The target was a pyridoxamine 5'-phosphate oxidase-like domain-containing protein from Eubacteriales.

Target sequence: MDFLKEFEMTMESSATLALATSVDNAPNVRIITFYYDNQNNNVVYFPTFKQSAKTVEISQNNKVAFTTIPDGKVGIVRVKNAMIQKSDLTVHDIKAGITKKYPGFEATVANAGSMMEVYEIHFNEAEVTVGYGNVGKLTL

Starting antibody Fv, numbered sequentially along each chain: VH: EVQLVESGAEVKKPGSSVKVSCKASGYTLKTRIIHWVRQAPGQGLEWMGGIARALNKTYYAQKFQGRVTITADESTSTAYMELSSLRSEDTAVYYCARPLTPDNRYTGVWGQGTTVTVSS VL: QSALTQPASVSGSLGQSVTISCTGTSSDLGEDYYISWYQQHPGKAPNLMIYESTRASGVSNRFSGSKSGNTASLTISGLQAEDEADYYCSSRKSSSNVVFGGGTKLTVL

The two are predicted to dock like this:
């Protein structure tokens, strides 16, 4: 099984992921949309509203984890040793990439883009699960 | 600490080309945008273009379209700007920079500048 | 690219406050635009002072930035001799169209 190929297929097809944050040993999680490109396969970008609960949590602890959301067509990617930081990209930089999966996103940017900012999640390792018993660990 | 270190000063004849390098330390170019900005003597700052490896895109200001080529070599953490068909009005200091950043931890970083003099 | 208009020069005495303006159209400084301010001493590279209303790392709290409508402002309080420099505003909506103002020379009297 080519787990790198499974990783890339999963990341390209997935529209959302569950992002876990933590402050003072208190975990929190939410679903986010994201931008991903296989030519930069160890980073994802996501838009969020400024001063949201997650941006406050990230400012206090930049260690995060995530999982893709299963859709029954591809595997599951899990990342548990990731670092998050605010991006120098704007929501307008990633708009086209996200809109491919979420056509309504362009309107969201037009109506509320000034209230949004972009974060980057950097990781060097990922775990790919393809059905029961088929688990691969990647160094990226 | 993030630093951008540019190549040394150049004296060029009209019609030739110049290639300025910009070596990054303290981070990887893979996920960062590098912009090129020039400043003619006694003049203001002028954006020339940039490279966004995160988007697989290179941007060029319309004024320089066709004469400027911006590239990066991730293995050496080095960005390059090449300007062709040089004219005397291209005499300027050329900066590589991250001039716009939302993250105070990785604030705007500028190279020291590369002086390019175009004279006959 | 669109012009951002700054006064060519401003002056103030030691200890006073000055404000440098940066004015554009809604297509240069509208609600969706990110504004930055740079300080440049003679012979030196520019240095980021303010991104939006946030001071860059290591920048004195004497510097503050604001934006209202199509005008961004840099305010420097408690002027010191070393504040004498050129100041540039810059705006962008995306990484594909960065615009600089013409610059303002600050003289400290």
């Amino acid at each position: 099984m080519d787990f790198l190929k499974e990783f890339e297929m999963t990341m390209e097809s997935s529209a959302t992921l569950a992002l876990a944050t933590s402050v003072d040993n208190a975990p929190n999680v939410r679903i986010i949309t994201f931008y991903y490109d296989n030519q930069n396969n160890n980073v994802v970008y996501f838009p969020t509203f400024k001063q949201s609960a997650k941006t406050v949590e990230i400012s206090q602890n930049n260690k995060v984890a995530f999982t893709t959301i299963p859709d029954g067509k591809v595997g599951i990617v899990r990342v548990k040793n990731a670092m998050i930081q605010k991006s120098d990209l704007t929501v307008h930089d990633i708009k086209a990439g996200i809109t491919k999966k979420y056509p309504g996103f362009e309107a969201t940017v037009a109506n509320a883009g000034s209230m949004m900012e972009v974060y980057e999640i950097h990781f060097n390792e990922a775990e790919v699960t393809v059905g029961y018993g088929n688990v691969g660990k990647l160094t990226l | 600490e993030v630093q951008l270190v540019e190549s040394g000063a150049e004296v060029k004849k009209p019609g030739s080309s110049v290639k300025v390098s910009c070596k990054a330390s303290g981070y990887t170019l893979k996920t960062r945008i590098i912009h090129w900005v020039r400043q003619a003597p006694g003049q203001g700052l002028e954006w020339m273009g940039g490279i966004a490896r995160a988007l697989n895109k290179t941007y060029y200001a319309q004024k320089f379209q066709g004469r400027v080529t911006i590239t990066a070599d991730e293995s050496t953490s080095t960005a390059y700007m090449e300007l062709s068909s040089l004219r005397s009005e291209d005499t300027a200091v050329y900066y590589c920079a991250r001039p716009l950043t939302p993250d105070n931890r990785y604030t705007g970083v500028w190279g020291q500048g590369t002086t390019v003099t175009v004279s006959s | 690219q669109s012009a951002l208009t700054q006064p060519a020069s401003v002056s103030g005495s030691l200890g006073q406050s000055v404000t440098i303006s940066c004015t554009g159209t809604s297509s240069d400084l509208g609600e969706d635009y990110y504004i930055s301010w740079y300080q440049q001493h003679p012979g030196k590279a520019p240095n980021l002072m303010i991104y939006e209303s946030t001071r860059a790392s290591g920048v004195s709290n004497r510097f503050s930035g604001s934006k209202s409508g199509n005008t961004a402002s840099l305010t420097i309080s408690g002027l010191q001799a070393e504040d004498e420099a050129d100041y540039y505003c810059s705006s962008r909506k995306s990484s594909s169209n960065v615009v600089f103002g013409g610059g303002t020379k600050l003289t400290v009297l």

All structures and changes in binding were computational predictions, not measurements.

The first candidate combined heavy T to Q at position 31 with light K to N at position 93, and was predicted to bind far worse than the start. Heavy T31 had rested against target V43 and H122, while light K93 had contacted target H92 and hydrogen-bonded through its backbone to target T90. The variant could not be placed reliably, and neither substitution could be singled out.

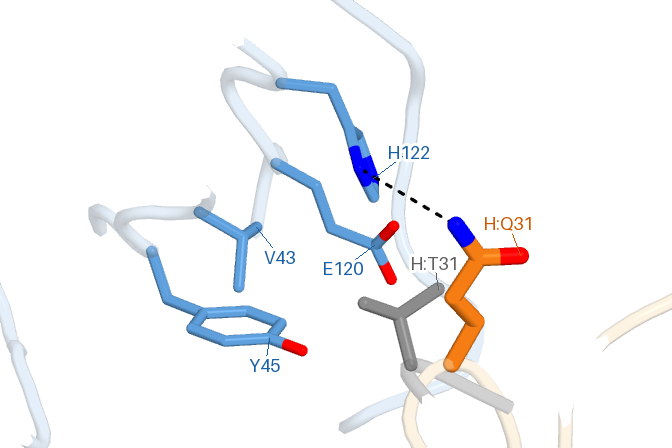
Heavy T to Q at position 31, with the old side chain gray, the new one orange, and target V43, Y45, E120 and H122 blue. Each close-up shows one of several predicted models, with close polar atoms joined by dashes; the text goes by what most predictions agree on, which may be fewer bonds.

Heavy R to S at position 53 gave a predicted loss. Heavy R53, in CDR-H2, had used its backbone to hydrogen-bond to target N40. Serine has the same backbone groups, and its placement was uncertain, so the contacts did not explain the result.

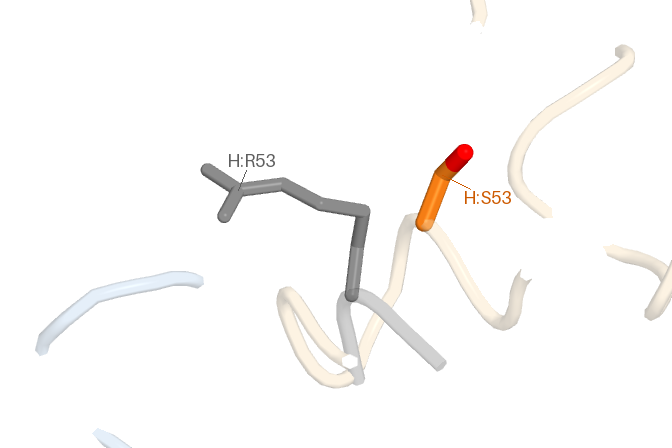
Heavy R to S at position 53, with no target residue near enough to draw.

With light R to V at position 92 and light S to F at position 95, the modelled interface deteriorated sharply. In CDR-L3, light R92 had hydrogen-bonded to the backbone of target D88, and light S95 to target D93. No dependable pose emerged. Neither new side chain can form such bonds, so either might have contributed.

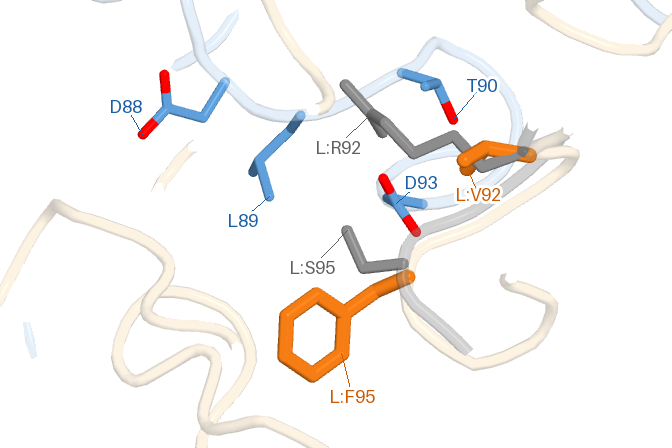
Light R to V at position 92 and S to F at position 95, with target D88, L89, T90 and D93.

Heavy P to N at position 102, paired with light Y to H at position 34, produced a predicted gain and became the running best. Heavy P102 in CDR-H3 had lain against target K86, whereas asparagine only grazed target K86, S87 and D88. Light H34 in CDR-L1 stayed against target T90 but lacked the tyrosine's hydrogen bond to the target M116 backbone. Elsewhere, heavy I33 lost contact with target D88, and light D32 gained a hydrogen bond to target H92. The loops may have settled more favorably, but neither substitution could take the credit alone.

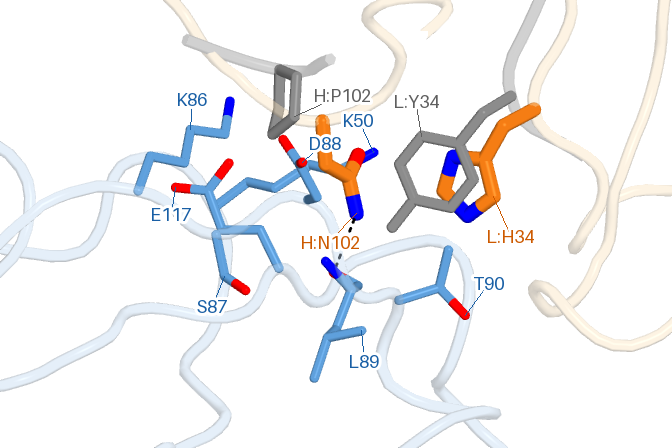
Heavy P to N at position 102 and light Y to H at position 34, with target residues including K86, S87, D88 and T90.

Adding heavy D to Y at position 103 and light D to H at position 32 to that design caused a large predicted loss. Heavy D103 had only brushed target K86, but light D32 had hydrogen-bonded to target H92 and the target S114 backbone. Disrupting those bonds was a plausible cause, though the substitutions came together and left no reliable pose.

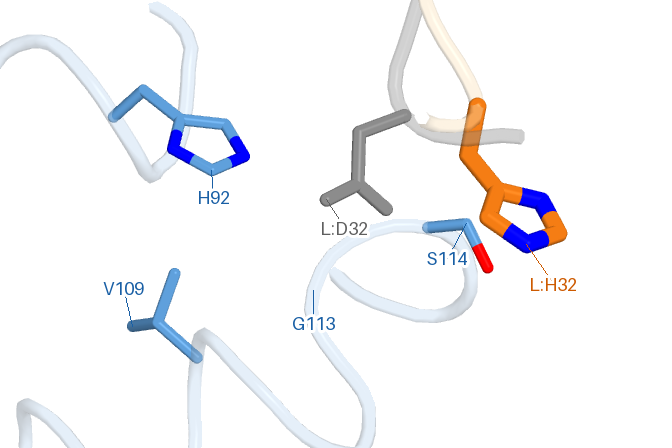
Light D to H at position 32, overlaid on the earlier pose with target H92, V109, G113 and S114.

The candidate carrying light E to D at position 31 was predicted to bind better and became the running best. This CDR-L1 side chain kept its negative charge and shortened by one carbon. Both versions only skimmed target S114, leaving the gain unexplained by contacts.

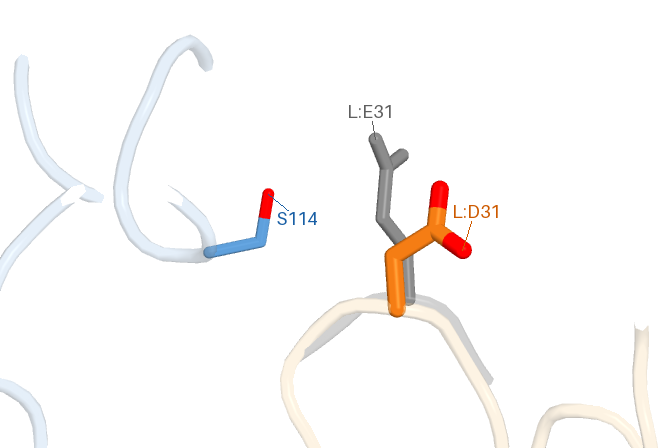
Light E to D at position 31, beside target S114.

With heavy A to V at position 52, the modelled interface improved, and the substitution was carried forward. Alanine had made no consistent target contact from this CDR-H2 position, while valine just reached target L89, and heavy I33 regained its contact with target D88. The extra hydrophobic bulk may have filled a little space and supported neighboring residues.

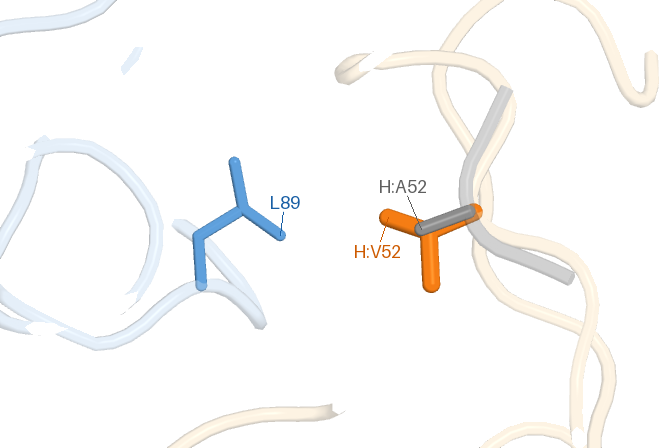
Heavy A to V at position 52, beside target L89.

Light S to N at position 95 was predicted to bind far worse than the running best. The serine had held target D93 with both backbone and side-chain hydrogen bonds, and the variant had no trustworthy pose. Asparagine can also donate hydrogen bonds, which suggested that the short reach of the hydroxyl mattered more than polarity alone.

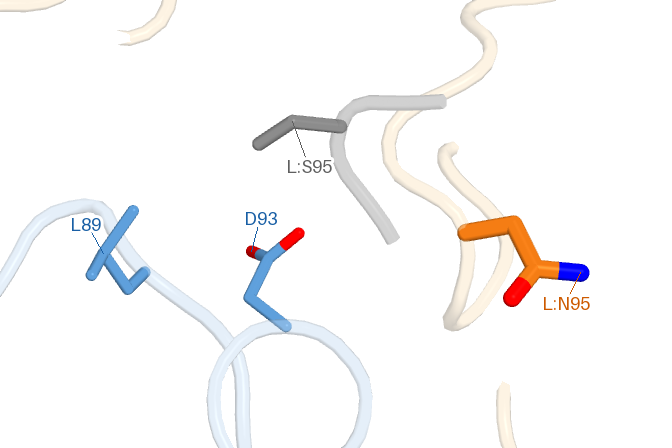
Light S to N at position 95, overlaid on the earlier pose with target L89 and D93.

Heavy N to Q at position 102, together with light S to L at position 95, brought a predicted loss. Heavy Q102 gave up a faint contact with target K86. Light L95 lay against target L89 and D93 and kept the backbone hydrogen bond, but lost the side-chain one. Heavy T31 also parted from target H122 and light S94 from target D93, although light D32 recovered a hydrogen bond to target H92 that had lapsed. Hydrophobic contact may have been a poor trade for the hydroxyl, but the glutamine's share was unknown.

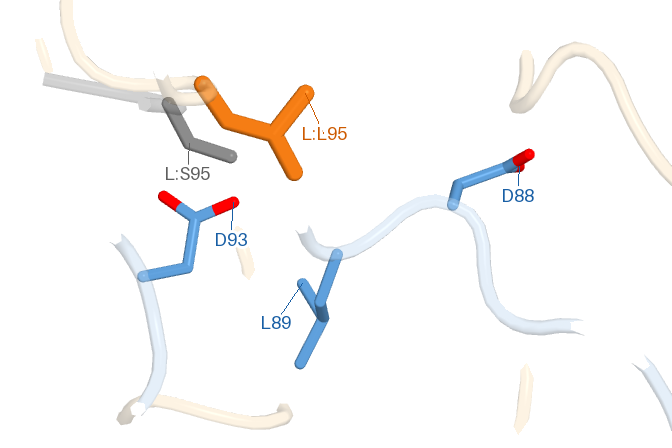
Light S to L at position 95, with target D88, L89 and D93.

Heavy L to K at position 55 made the modelled interface deteriorate greatly. This CDR-H2 leucine had nestled against target Y35, L89 and D93. The lysine variant could not be positioned with confidence; its charge probably suited this partly hydrophobic patch poorly, despite the nearby aspartate.

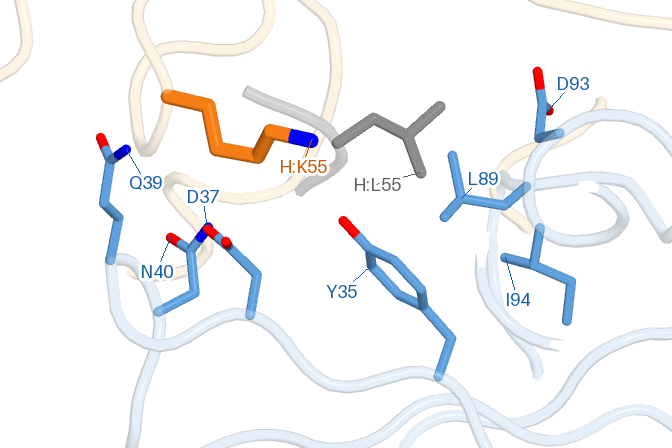
Heavy L to K at position 55, overlaid on the earlier pose with target residues including Y35, L89 and D93.

Heavy L to F at position 55 gave a large predicted loss as well. Phenylalanine kept the leucine's partners and also reached target I94. Light D32 gained a hydrogen bond to target H92, while light S94 lost contact with target D93. The contacts offered no clear cause, but alongside the lysine result they suggested that the site needed leucine's shape as well as its hydrophobicity.

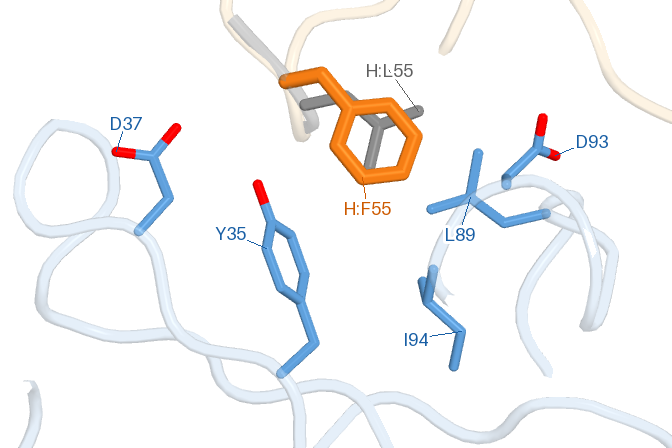
Heavy L to F at position 55, with target Y35, D37, L89, D93 and I94.

A candidate with heavy K to S at position 30 and heavy R to Y at position 32 was predicted to bind much worse. In the running best, heavy K30 only grazed target Q39, N40 and N42, and heavy R32 formed a salt bridge with target D88, having paired with target E120 at the start. Both CDR-H1 substitutions removed positive charge, but without a reliable pose the cause stayed unclear.

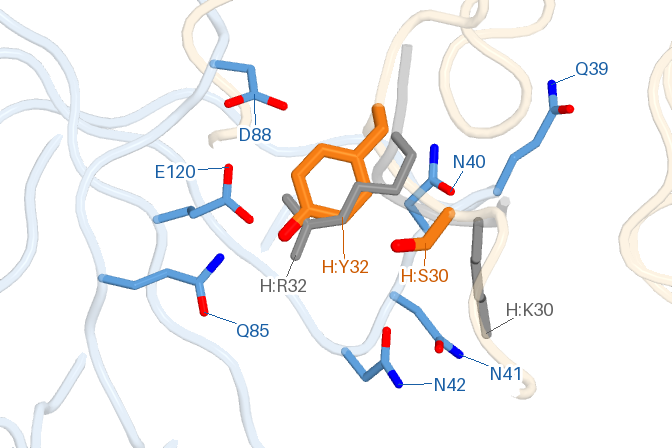
Heavy K to S at position 30 and R to Y at position 32, overlaid on the earlier pose with target residues including N40, N42, D88 and E120.

Heavy T to I at position 31 left predicted binding about the same and was not kept. Threonine had leaned on target V43 and H122, whereas isoleucine made no lasting target contact. Those contacts therefore seemed dispensable, so their loss alone was an unlikely explanation for the first candidate.

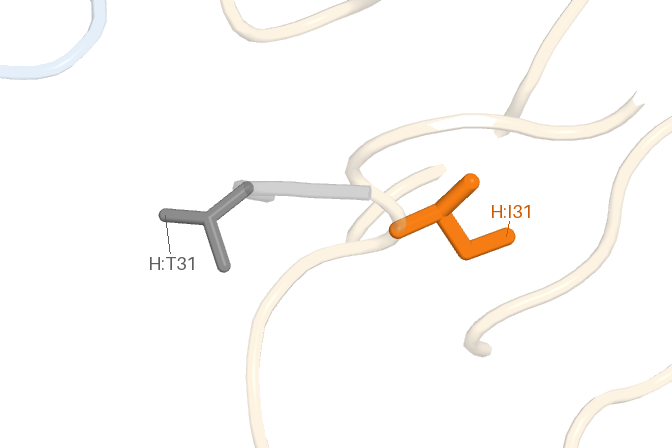
Heavy T to I at position 31, with the old binder overlaid on the new pose and no target residue near enough to draw.

Heavy R to H at position 32 made little predicted difference, and the running best stood. The salt bridge to target D88 vanished, histidine found no steady partner, and heavy L55 lost contact with target L89. The bridge apparently contributed little, perhaps because pairing charges also costs them favorable interactions with water.

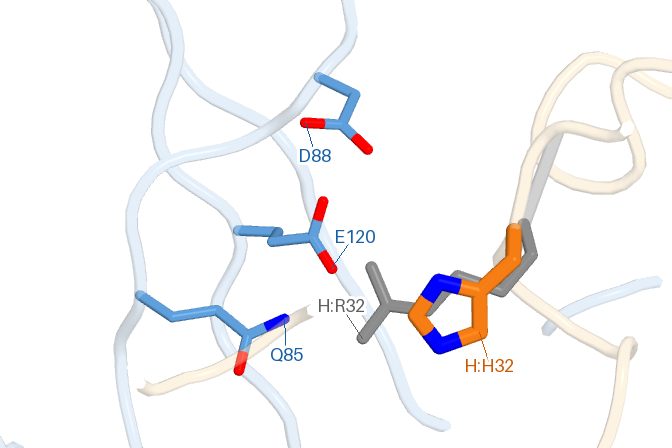
Heavy R to H at position 32, with target Q85, D88 and E120.

Heavy R to K at position 32 was also roughly neutral in the prediction and was not carried forward. Lysine kept the charge but merely brushed target Q85 instead of bridging to target D88, and heavy L55 again parted from target L89. The earlier loss with heavy S30 and Y32 thus probably involved more than the missing bridge.

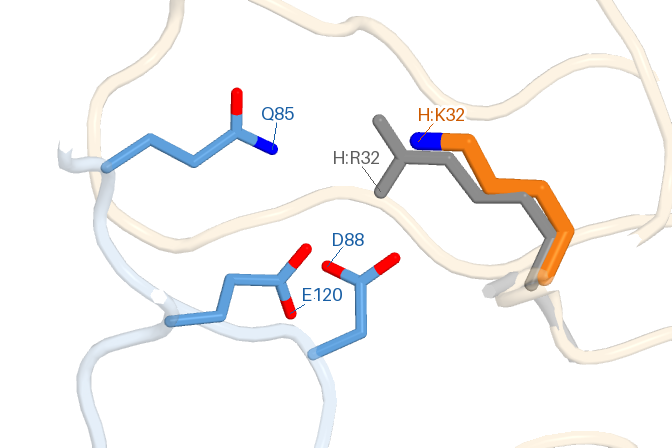
Heavy R to K at position 32, with target Q85, D88 and E120.

The overall best design carried heavy A to V at position 52, heavy P to N at position 102, light E to D at position 31 and light Y to H at position 34. It was predicted to bind far better than the start, with a confidently modelled interface.

Final sequence: VH: EVQLVESGAEVKKPGSSVKVSCKASGYTLKTRIIHWVRQAPGQGLEWMGGIVRALNKTYYAQKFQGRVTITADESTSTAYMELSSLRSEDTAVYYCARPLTNDNRYTGVWGQGTTVTVSS VL: QSALTQPASVSGSLGQSVTISCTGTSSDLGDDYHISWYQQHPGKAPNLMIYESTRASGVSNRFSGSKSGNTASLTISGLQAEDEADYYCSSRKSSSNVVFGGGTKLTVL

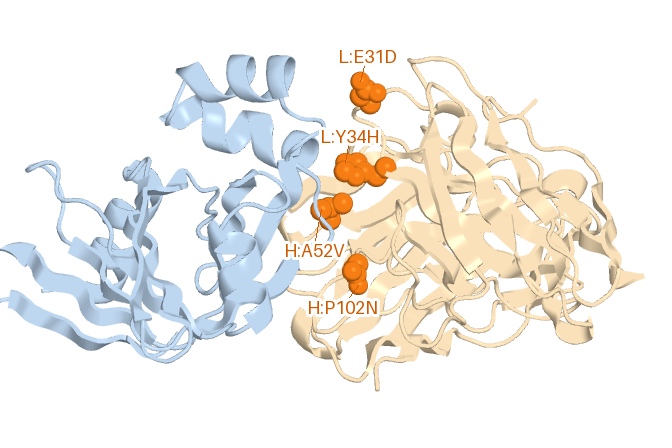
The whole final complex, with the target pale blue, the binder pale orange, and side chains that differ from the start as orange spheres.

The predictions favored a binder that followed the target stretch from Q85 to D93 with hydrogen bonds and closely fitted side chains. The clearest preferences were leucine at heavy 55, against target Y35, L89 and D93, and the small hydroxyl of serine at light 95, facing target D93. Single substitutions also favored arginine over serine at heavy 53, valine over alanine at heavy 52, and the shorter acid at light 31. Heavy N102 and light H34 were supported only as a pair.

Acidic light D32 and basic light R92 and K93 engaged target D88, T90, H92 and S114 between them and appeared worth keeping, though each was changed only alongside another residue. Heavy I33, T101, D103 and R105 also lined the final interface without being tested individually. Heavy 31 and 32 tolerated the single replacements tried. The predictions disfavored lysine or a bulky ring at heavy 55, larger side chains at light 95, and serine at heavy 30 combined with tyrosine at heavy 32.